# Substitutions in a helical minibinder against a Halorubrum DUF2249 protein

An arginine sits in a loop of the target, a DUF2249 domain-containing protein from Halorubrum, directly after an aspartate. The site around it also includes a pair of prolines and a phenylalanine, so a binder meets both charged and nonpolar surface. The structures and binding effects described here come from prediction, and are best read as plausible estimates rather than measurements.

Target sequence: MELETTALERTDAPADRPVETLDVRELGPPEPLRQTLELLADLPDETVLVQRNDRAPQFLYPKLDDRGYAHETVETDDAVVTAIWDEEDDAGGADGTAEVGDR

Starting binder, 69 residues: SMIRMRIRRNQRKAMILYIKYARAIALHRRLVAEGADPRRVRAVKQIIEGAADGIDKLALEIAEDKAKL

Predicted structure:
């Protein structure tokens, strides 16, 4: 099962958006932090980023909050996985004037 | 300037901490390969994680200070 599927199943990340992945487990500090923030700045707003790390990226979280990203971290057997997404794109439901039948 | 002096000080701290990090990585790999006591392996992993966190913090502080120049 792909890494992004696990994050989408186990977090509140939107499941119907494009997904980009970044594996930082082989990078030494501070590259995981730097590359994650740089990639987020380059990605389209609707894209969900899934980061795979060997530890919880605790100094990333305040930076995500400052930039308006939602995030959620789950631990698996071999990685700490963080899903990151733009909250503005979170609530797009088509529920407004859903057809009620008659008019 | 005070800001430039702080940047240089923090860069030196980060370099020293990176040496500790690199040594702990090497030790962790050796202990895992030997099948060492899991408690020792976990203790070295915690040292690695603390050093990595320290390096991240210093990198953020250095970047913030550079932005003030």
């Amino acid at each position: 099962m792909e890494l992004e599927t696990t994050a989408l199943e186990r977090t509140d990340a939107p499941a119907d958006r494009p997904v980009e992945t970044l594996d930082v487990r082989e990078l030494g500090p501070p590259e995981p932090l730097r590359q994650t923030l740089e990639l987020l700045a380059d990605l389209p707003d609707e894209t969900v980023l899934v980061q795979r790390n060997d530890r919880a990226p605790q100094f990333l979280y305040p930076k995500l909050d400052d930039r308006g990203y939602a995030h959620e971290t789950v631990e698996t057997d071999d990685a700490v996985v963080t899903a990151i997404w733009d909250e503005e794109d979170d609530a797009g439901g088509a529920d407004g004037t859903a057809e009620v039948g008659d008019r | 300037s005070m800001i430039r002096m702080r940047i240089r000080r923090n860069q030196r701290k980060a370099m020293i901490l990176y040496i500790k990090y690199a040594r702990a990585i090497a030790l962790h790999r050796r202990l895992v390969a030997e099948g060492a006591d899991p408690r020792r392996v976990r203790a070295v992993k915690q040292i690695i994680e603390g050093a990595a966190d320290g390096i991240d913090k210093l990198a953020l502080e250095i970047a913030e200070d550079k932005a003030k120049l």

The binder engages mainly through helix 2. Its D53 and D56 form salt bridges with target R55, while its A52, I55 and A59 lie along target P29 and P30. Binder K57 and L60 meet target F59, and helix 1 contributes Y21 against target P29. Each variant is compared with the parent, the best design up to that point.

## 1. A59→L

A59→L is predicted to be deleterious. The parent's alanine, on helix 2, rests its methyl group against target P30. With leucine the binder has no reliably modelled position, so contacts cannot explain the loss. Alanine stays.

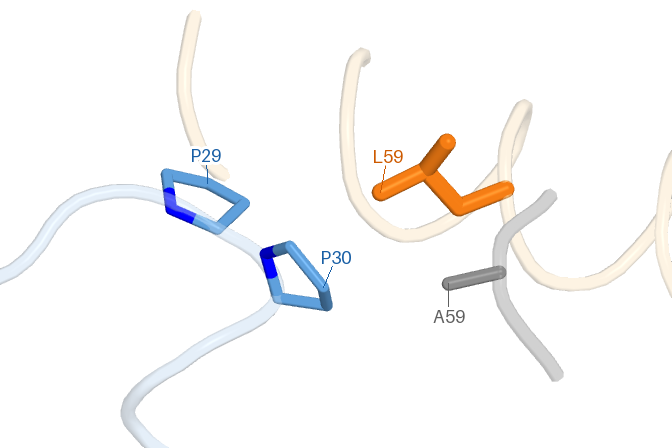
Binder A59→L beside target P29 and P30, with the old side chain gray, the new one orange and target residues blue. The close-ups each come from a single predicted structure, whose polar contacts are dashed; the text follows the consensus of the predictions, so the two can differ.

## 2. Y21→W/K57→E

Together, Y21→W/K57→E are predicted to be neutral. The broader indole keeps tyrosine's contact with target P29 and extends to G28, while glutamate lies against target F59 as lysine does. The charge reversal is tolerated in this pairing, although opposing effects could be cancelling. Neither substitution is carried forward here.

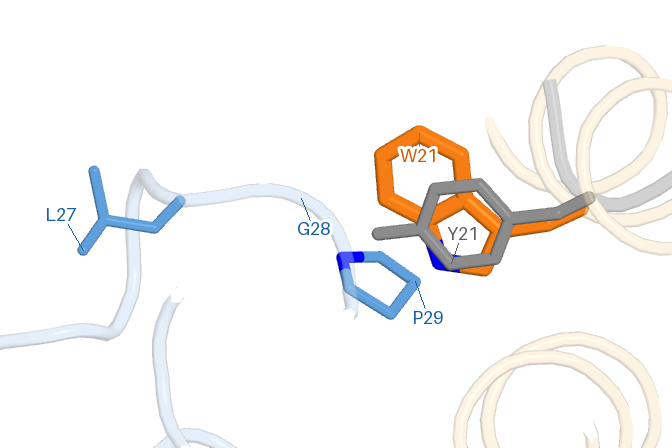
Binder Y21→W with target L27, G28 and P29.

## 3. K57→L

The substitution K57→L is computed to be unfavorable, and lysine is retained. Leucine might seem a natural partner for the ring of target F59, but this variant yields no dependable binding geometry. Lysine may suit the position because it offers nonpolar methylene groups while keeping a water-compatible tip.

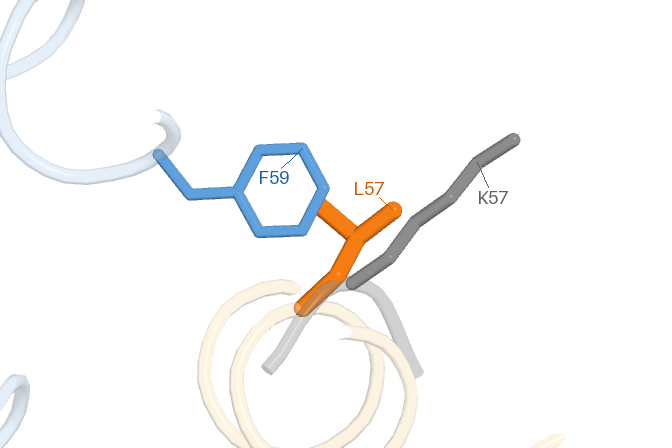
Binder K57→L next to target F59.

## 4. D56→N/L60→F

A deleterious effect is predicted for D56→N/L60→F. In the parent, D56 pairs with target R55 and touches L33 and F59, while binder L60 sits against target L33, F59 and K63. Asparagine removes the charge and phenylalanine adds a rigid ring. Either could be responsible, and the variant's placement is too uncertain to tell. The parent stands.

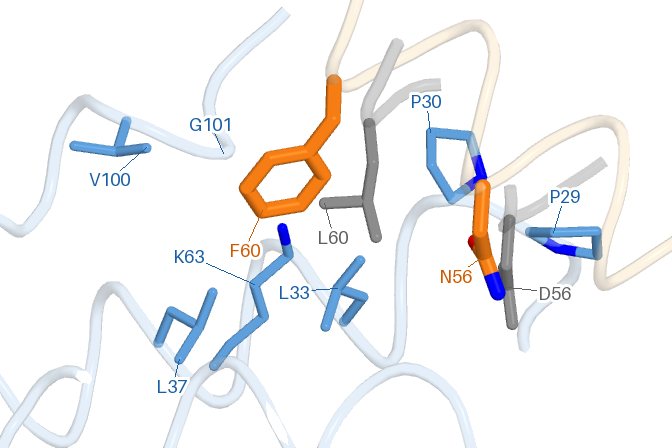
Binder D56→N/L60→F with target residues including P29, P30, L33 and K63.

## 5. I55→V

I55→V is computed to be favorable. Isoleucine touches target P29, whereas valine, one carbon smaller, meets both P29 and P30. On helix 1, binder Y18 now reaches target P29 and binder Y21 reaches target G28. The shorter side chain may let both helices settle closer around the proline loop. This variant becomes the parent.

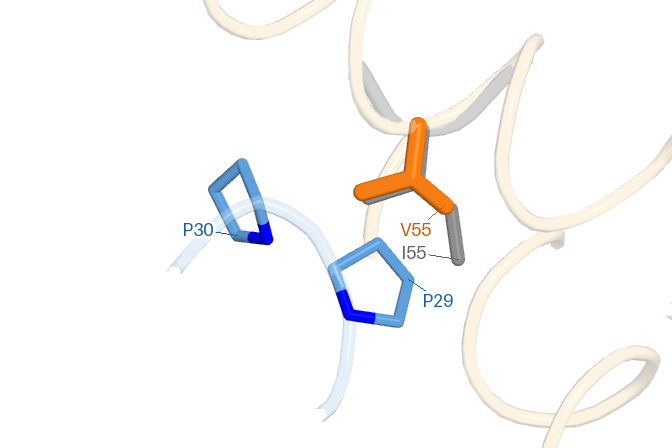
Binder I55→V beside target P29 and P30.

## 6. D56→N/L60→H

The pair D56→N/L60→H is predicted to be strongly deleterious and is set aside. It removes the charge that binder D56 offers target R55, and puts a polar ring where leucine covers target L33 and F59. No trustworthy arrangement of the complex emerges, so the cost cannot be divided between lost charge pairing and poorer packing.

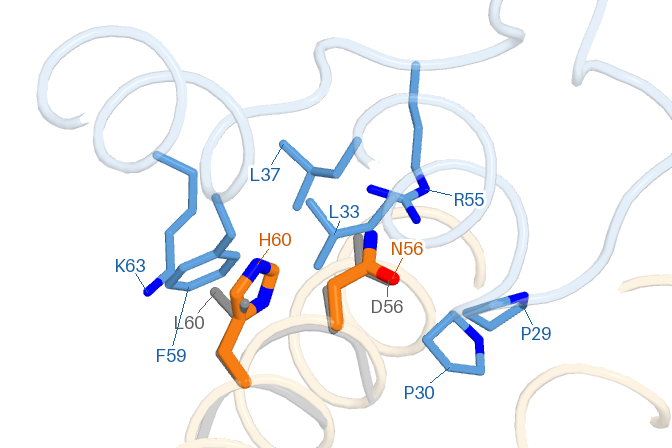
Binder D56→N/L60→H, overlaid on the parent's pose, with target L33, R55, F59 and K63 among the residues drawn.

## 7. D56→H/K57→Q

D56→H/K57→Q is computed to be highly unfavorable. Histidine replaces the carboxylate facing target R55, and glutamine replaces the lysine on target F59. The model cannot place this binder with confidence. Every variant so far without an acid at binder position 56 fares poorly, which suggests that the charge matters, though each carries another substitution. The parent is unchanged.

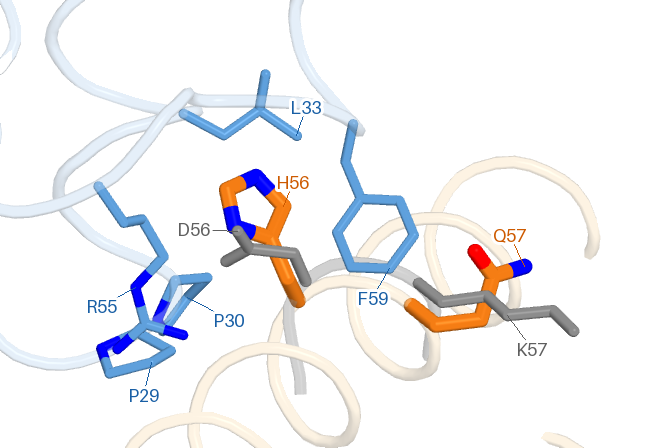
Binder D56→H/K57→Q near target L33, R55 and F59.

## 8. E49→D

The prediction for E49→D is beneficial. Both acids lie against target R55 from helix 2, so the substitution shortens the side chain while preserving its charge and partner. The new contact appears a helical turn away, where binder K45 donates a hydrogen bond to the backbone of target D54. Aspartate may leave room for that approach, and it is carried forward.

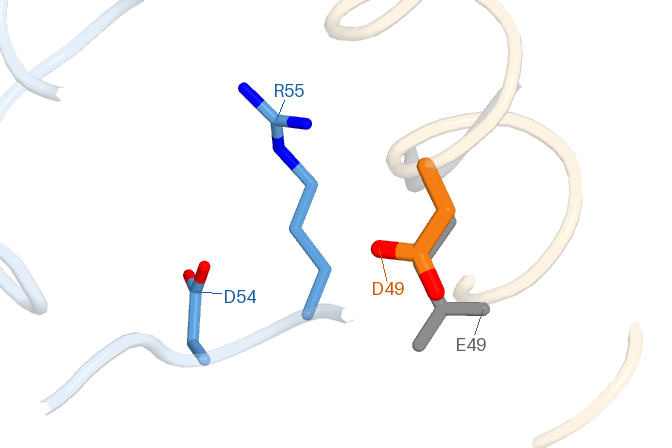
Binder E49→D with target D54 and R55.

## 9. D56→E

On its own, D56→E is predicted to be neutral. Glutamate preserves the salt bridge to target R55 and the contact with L33, while exchanging target F59 for P30. With the charge pair intact, the trade appears even. The parent keeps aspartate.

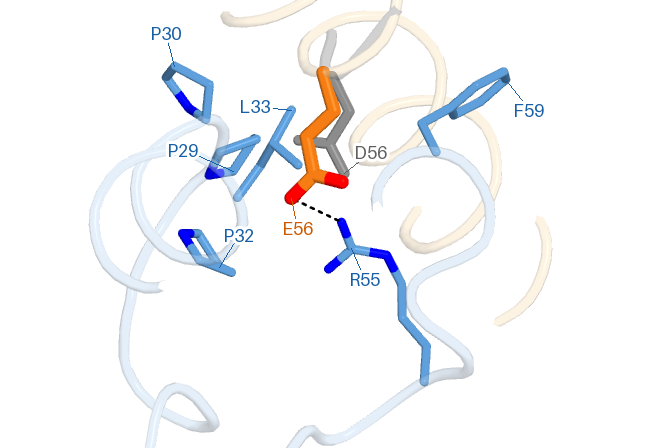
Binder D56→E among target P30, L33, R55 and F59.

## 10. Y21→F/K57→R

Y21→F/K57→R is computed to be unfavorable and is not adopted. Phenylalanine still covers target G28 and P29, and arginine still meets target F59, but binder V55 loses touch with target P30. These conservative substitutions may shift the fit over the proline loop, although neither can be singled out.

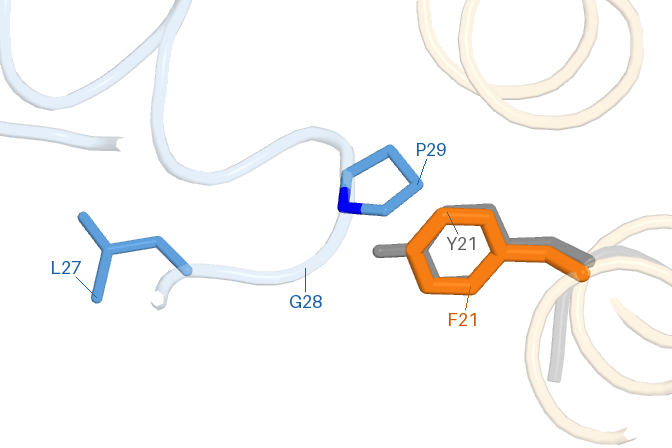
Binder Y21→F beside target L27, G28 and P29.

## 11. A52→I

A52→I is predicted to be deleterious. Like alanine, isoleucine lies against target P29 and R55, but its neighbors rearrange. Target R55 forms a salt bridge with binder D49 and loses the one with D56, and binder K45 gives up its hydrogen bond to target D54. The branched side chain plausibly displaces the arginine. Alanine remains.

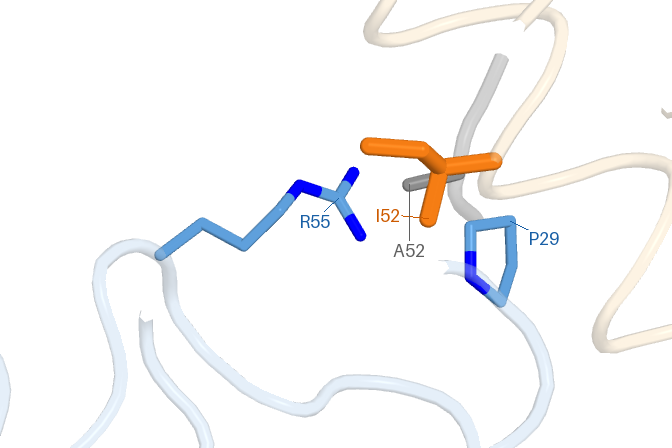
Binder A52→I with target P29 and R55.

## 12. D49→W

A strongly unfavorable effect is computed for D49→W. Tryptophan still touches target R55, but binder A52 no longer does, and the hydrogen bond from binder K45 to the target D54 backbone disappears. A large neutral ring in place of a small acid may wedge helix 2 away from this loop. Aspartate is kept.

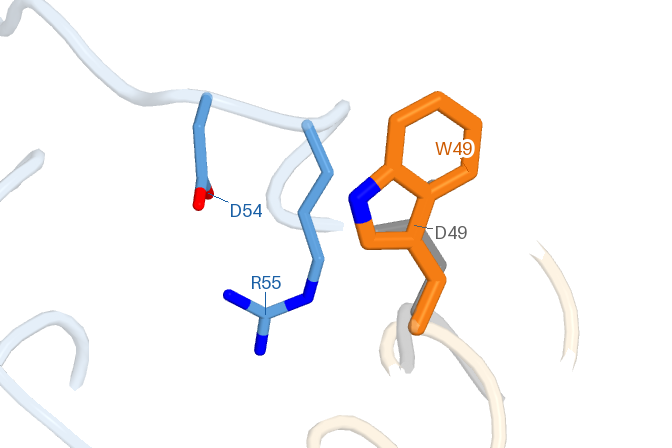
Binder D49→W next to target D54 and R55.

## 13. Y21→W/D56→E

The combination Y21→W/D56→E is predicted to be beneficial. Tryptophan covers target G28 and P29, as tyrosine does. Glutamate holds the salt bridge to target R55, trades F59 for P30, and accepts a hydrogen bond from the backbone of target L33. The gain comes despite binder D49 now lying close to the like-charged target D54.

On the same parent, D56→E alone is neutral and lacks that hydrogen bond. Tryptophan therefore seems to help when glutamate is present, perhaps by adjusting how the proline loop is seated. Both enter the parent.

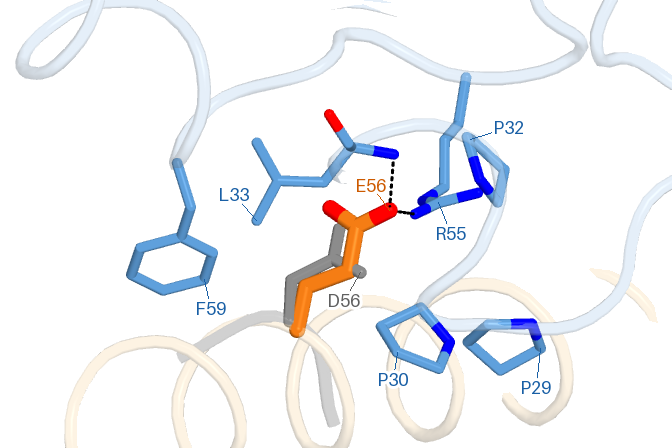
Binder D56→E with target P30, L33, R55 and F59.

## 14. V55→I/A59→F

V55→I/A59→F is computed to make little difference. Isoleucine keeps valine's contacts with target P29 and P30, and phenylalanine reaches beyond P30 to target L33 and R34. Binder E56, however, loses its hydrogen bond to the target backbone, which may offset the added packing. Binder position 59 can evidently accept bulk in this setting, so size alone does not explain variant 1. The parent stays.

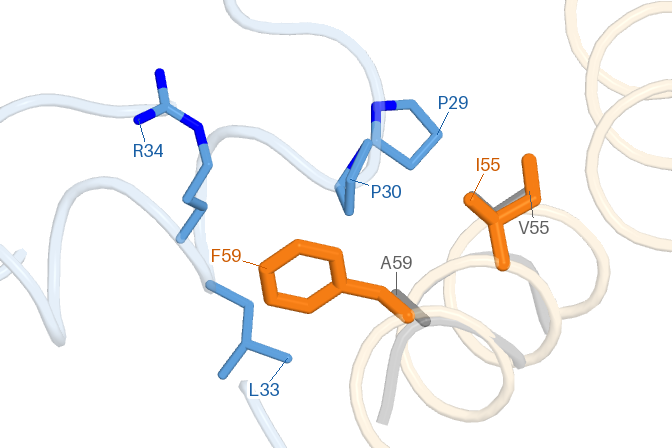
Binder V55→I/A59→F along target P29, P30, L33 and R34.

## 15. Y18→M

For Y18→M, the predicted effect is deleterious. Tyrosine on helix 1 lies against target P29, whereas methionine only grazes it. Aromatic faces associate well with proline rings, and a flexible thioether chain probably cannot supply the same flat surface. Tyrosine is retained.

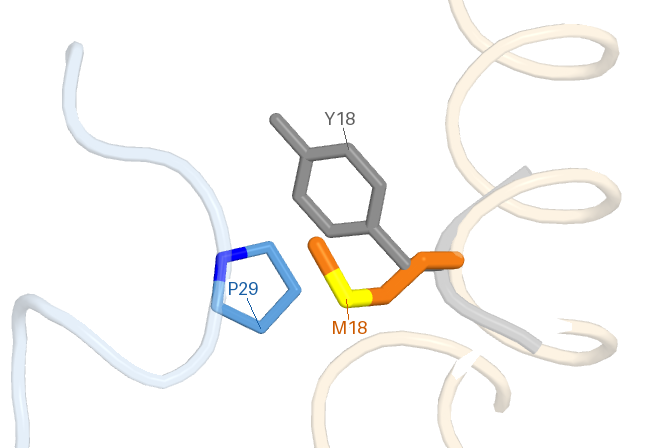
Binder Y18→M beside target P29.

## 16. K45→R

K45→R is predicted to be neutral. Lysine's hydrogen bond to the backbone of target D54 gives way to packing and a salt bridge with the same residue, and binder D49 is no longer close to that acid. One polar interaction seems to replace another of similar worth, and the parent keeps lysine.

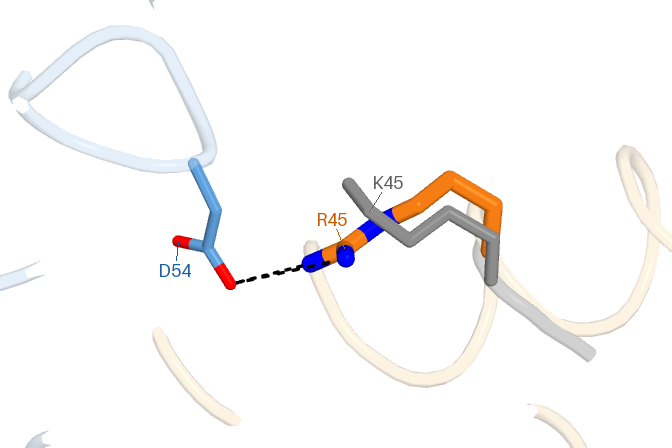
Binder K45→R with target D54.

## 17. I25→R/I48→K

I25→R/I48→K is computed to be favorable. Neither isoleucine makes a persistent contact with the target. Binder R25, on helix 1, now forms a salt bridge with target E26, and binder K48, on helix 2, pairs with target D54. Long basic side chains can reach these flanking acids, and the lysine may also ease repulsion between binder D49 and target D54. The substitutions are not tested separately, and both are carried forward.

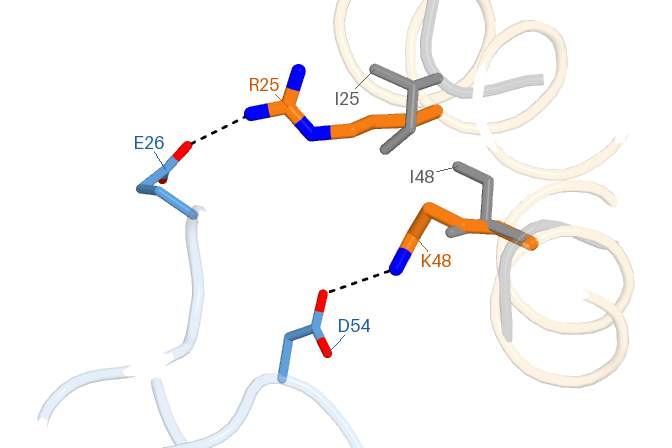
Binder I25→R/I48→K with target E26 and D54.

## 18. A52→M/K57→V

The pair A52→M/K57→V is predicted to be deleterious. Methionine keeps alanine's contacts with target P29 and R55 and adds G28 and P32, while valine stays against target F59. The contacts alone do not explain the decline. Crowding at binder position 52 or loss of a polar tip at 57 would each fit earlier variants. Neither substitution is kept.

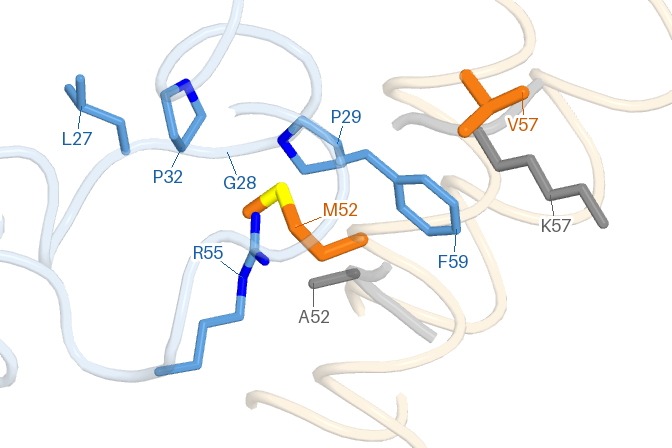
Binder A52→M/K57→V among target G28, P29, P32, R55 and F59.

## 19. K45→M/A52→K

K45→M/A52→K is computed to be strongly unfavorable. Methionine loses the hydrogen bond to target D54 and finds no lasting partner. The new lysine hydrogen bonds to target N53 and pairs with D54, but binder E56 loses both its salt bridge to target R55 and its hydrogen bond to target L33. Binder D53 also stops packing against target Q58.

As with A52→I, target R55 pairs with binder D49, suggesting that bulk at position 52 disrupts the network around the arginine. K45→M may share the cost, and the parent stands.

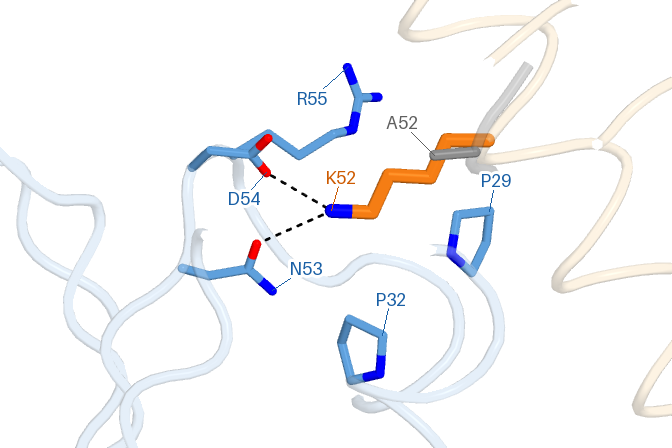
Binder A52→K with target P29, N53, D54 and R55.

## The resulting design

The best design is variant 17, which carries Y21→W/I25→R/I48→K/E49→D/I55→V/D56→E. Together these substitutions are computed to be strongly favorable relative to the start, and the interface is modelled with confidence.

Final sequence: SMIRMRIRRNQRKAMILYIKWARARALHRRLVAEGADPRRVRAVKQIKDGAADGVEKLALEIAEDKAKL

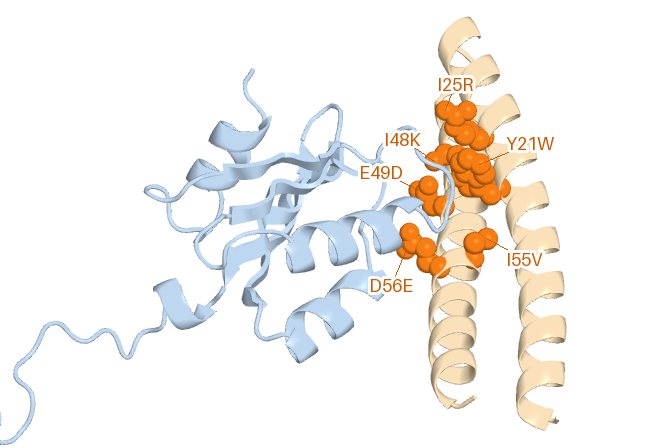
The whole final complex, with the target pale blue, the binder pale orange and side chains that differ from the start as orange spheres.

## What this target wants from a binder

The predictions favor acids around target R55. Binder D53, never varied, pairs with it and hydrogen bonds to target Q58. Binder position 56 accepts either acid, with glutamate favored when combined with W21, and position 49 does best with a short aspartate.

At target P29 and P30, the favored surface combines aromatic rings from helix 1, Y18 and W21, with compact side chains from helix 2, A52 and V55. Binder A59 suffices against P30, and binder L60 covers target L33 and K63. On the flanks, the predictions favor basic residues: binder R25 and K48 together for target E26 and D54, and lysine or arginine at binder position 45.

The binder substitutions to avoid, by these predictions, are larger residues at 52, tryptophan at 49, methionine at 18, leucine at 59 and aliphatic replacements for K57. Removing the acid at 56 also looks costly, though it is tested only alongside other changes. Added contacts are not expected to help when they break the pairing of that acid with target R55.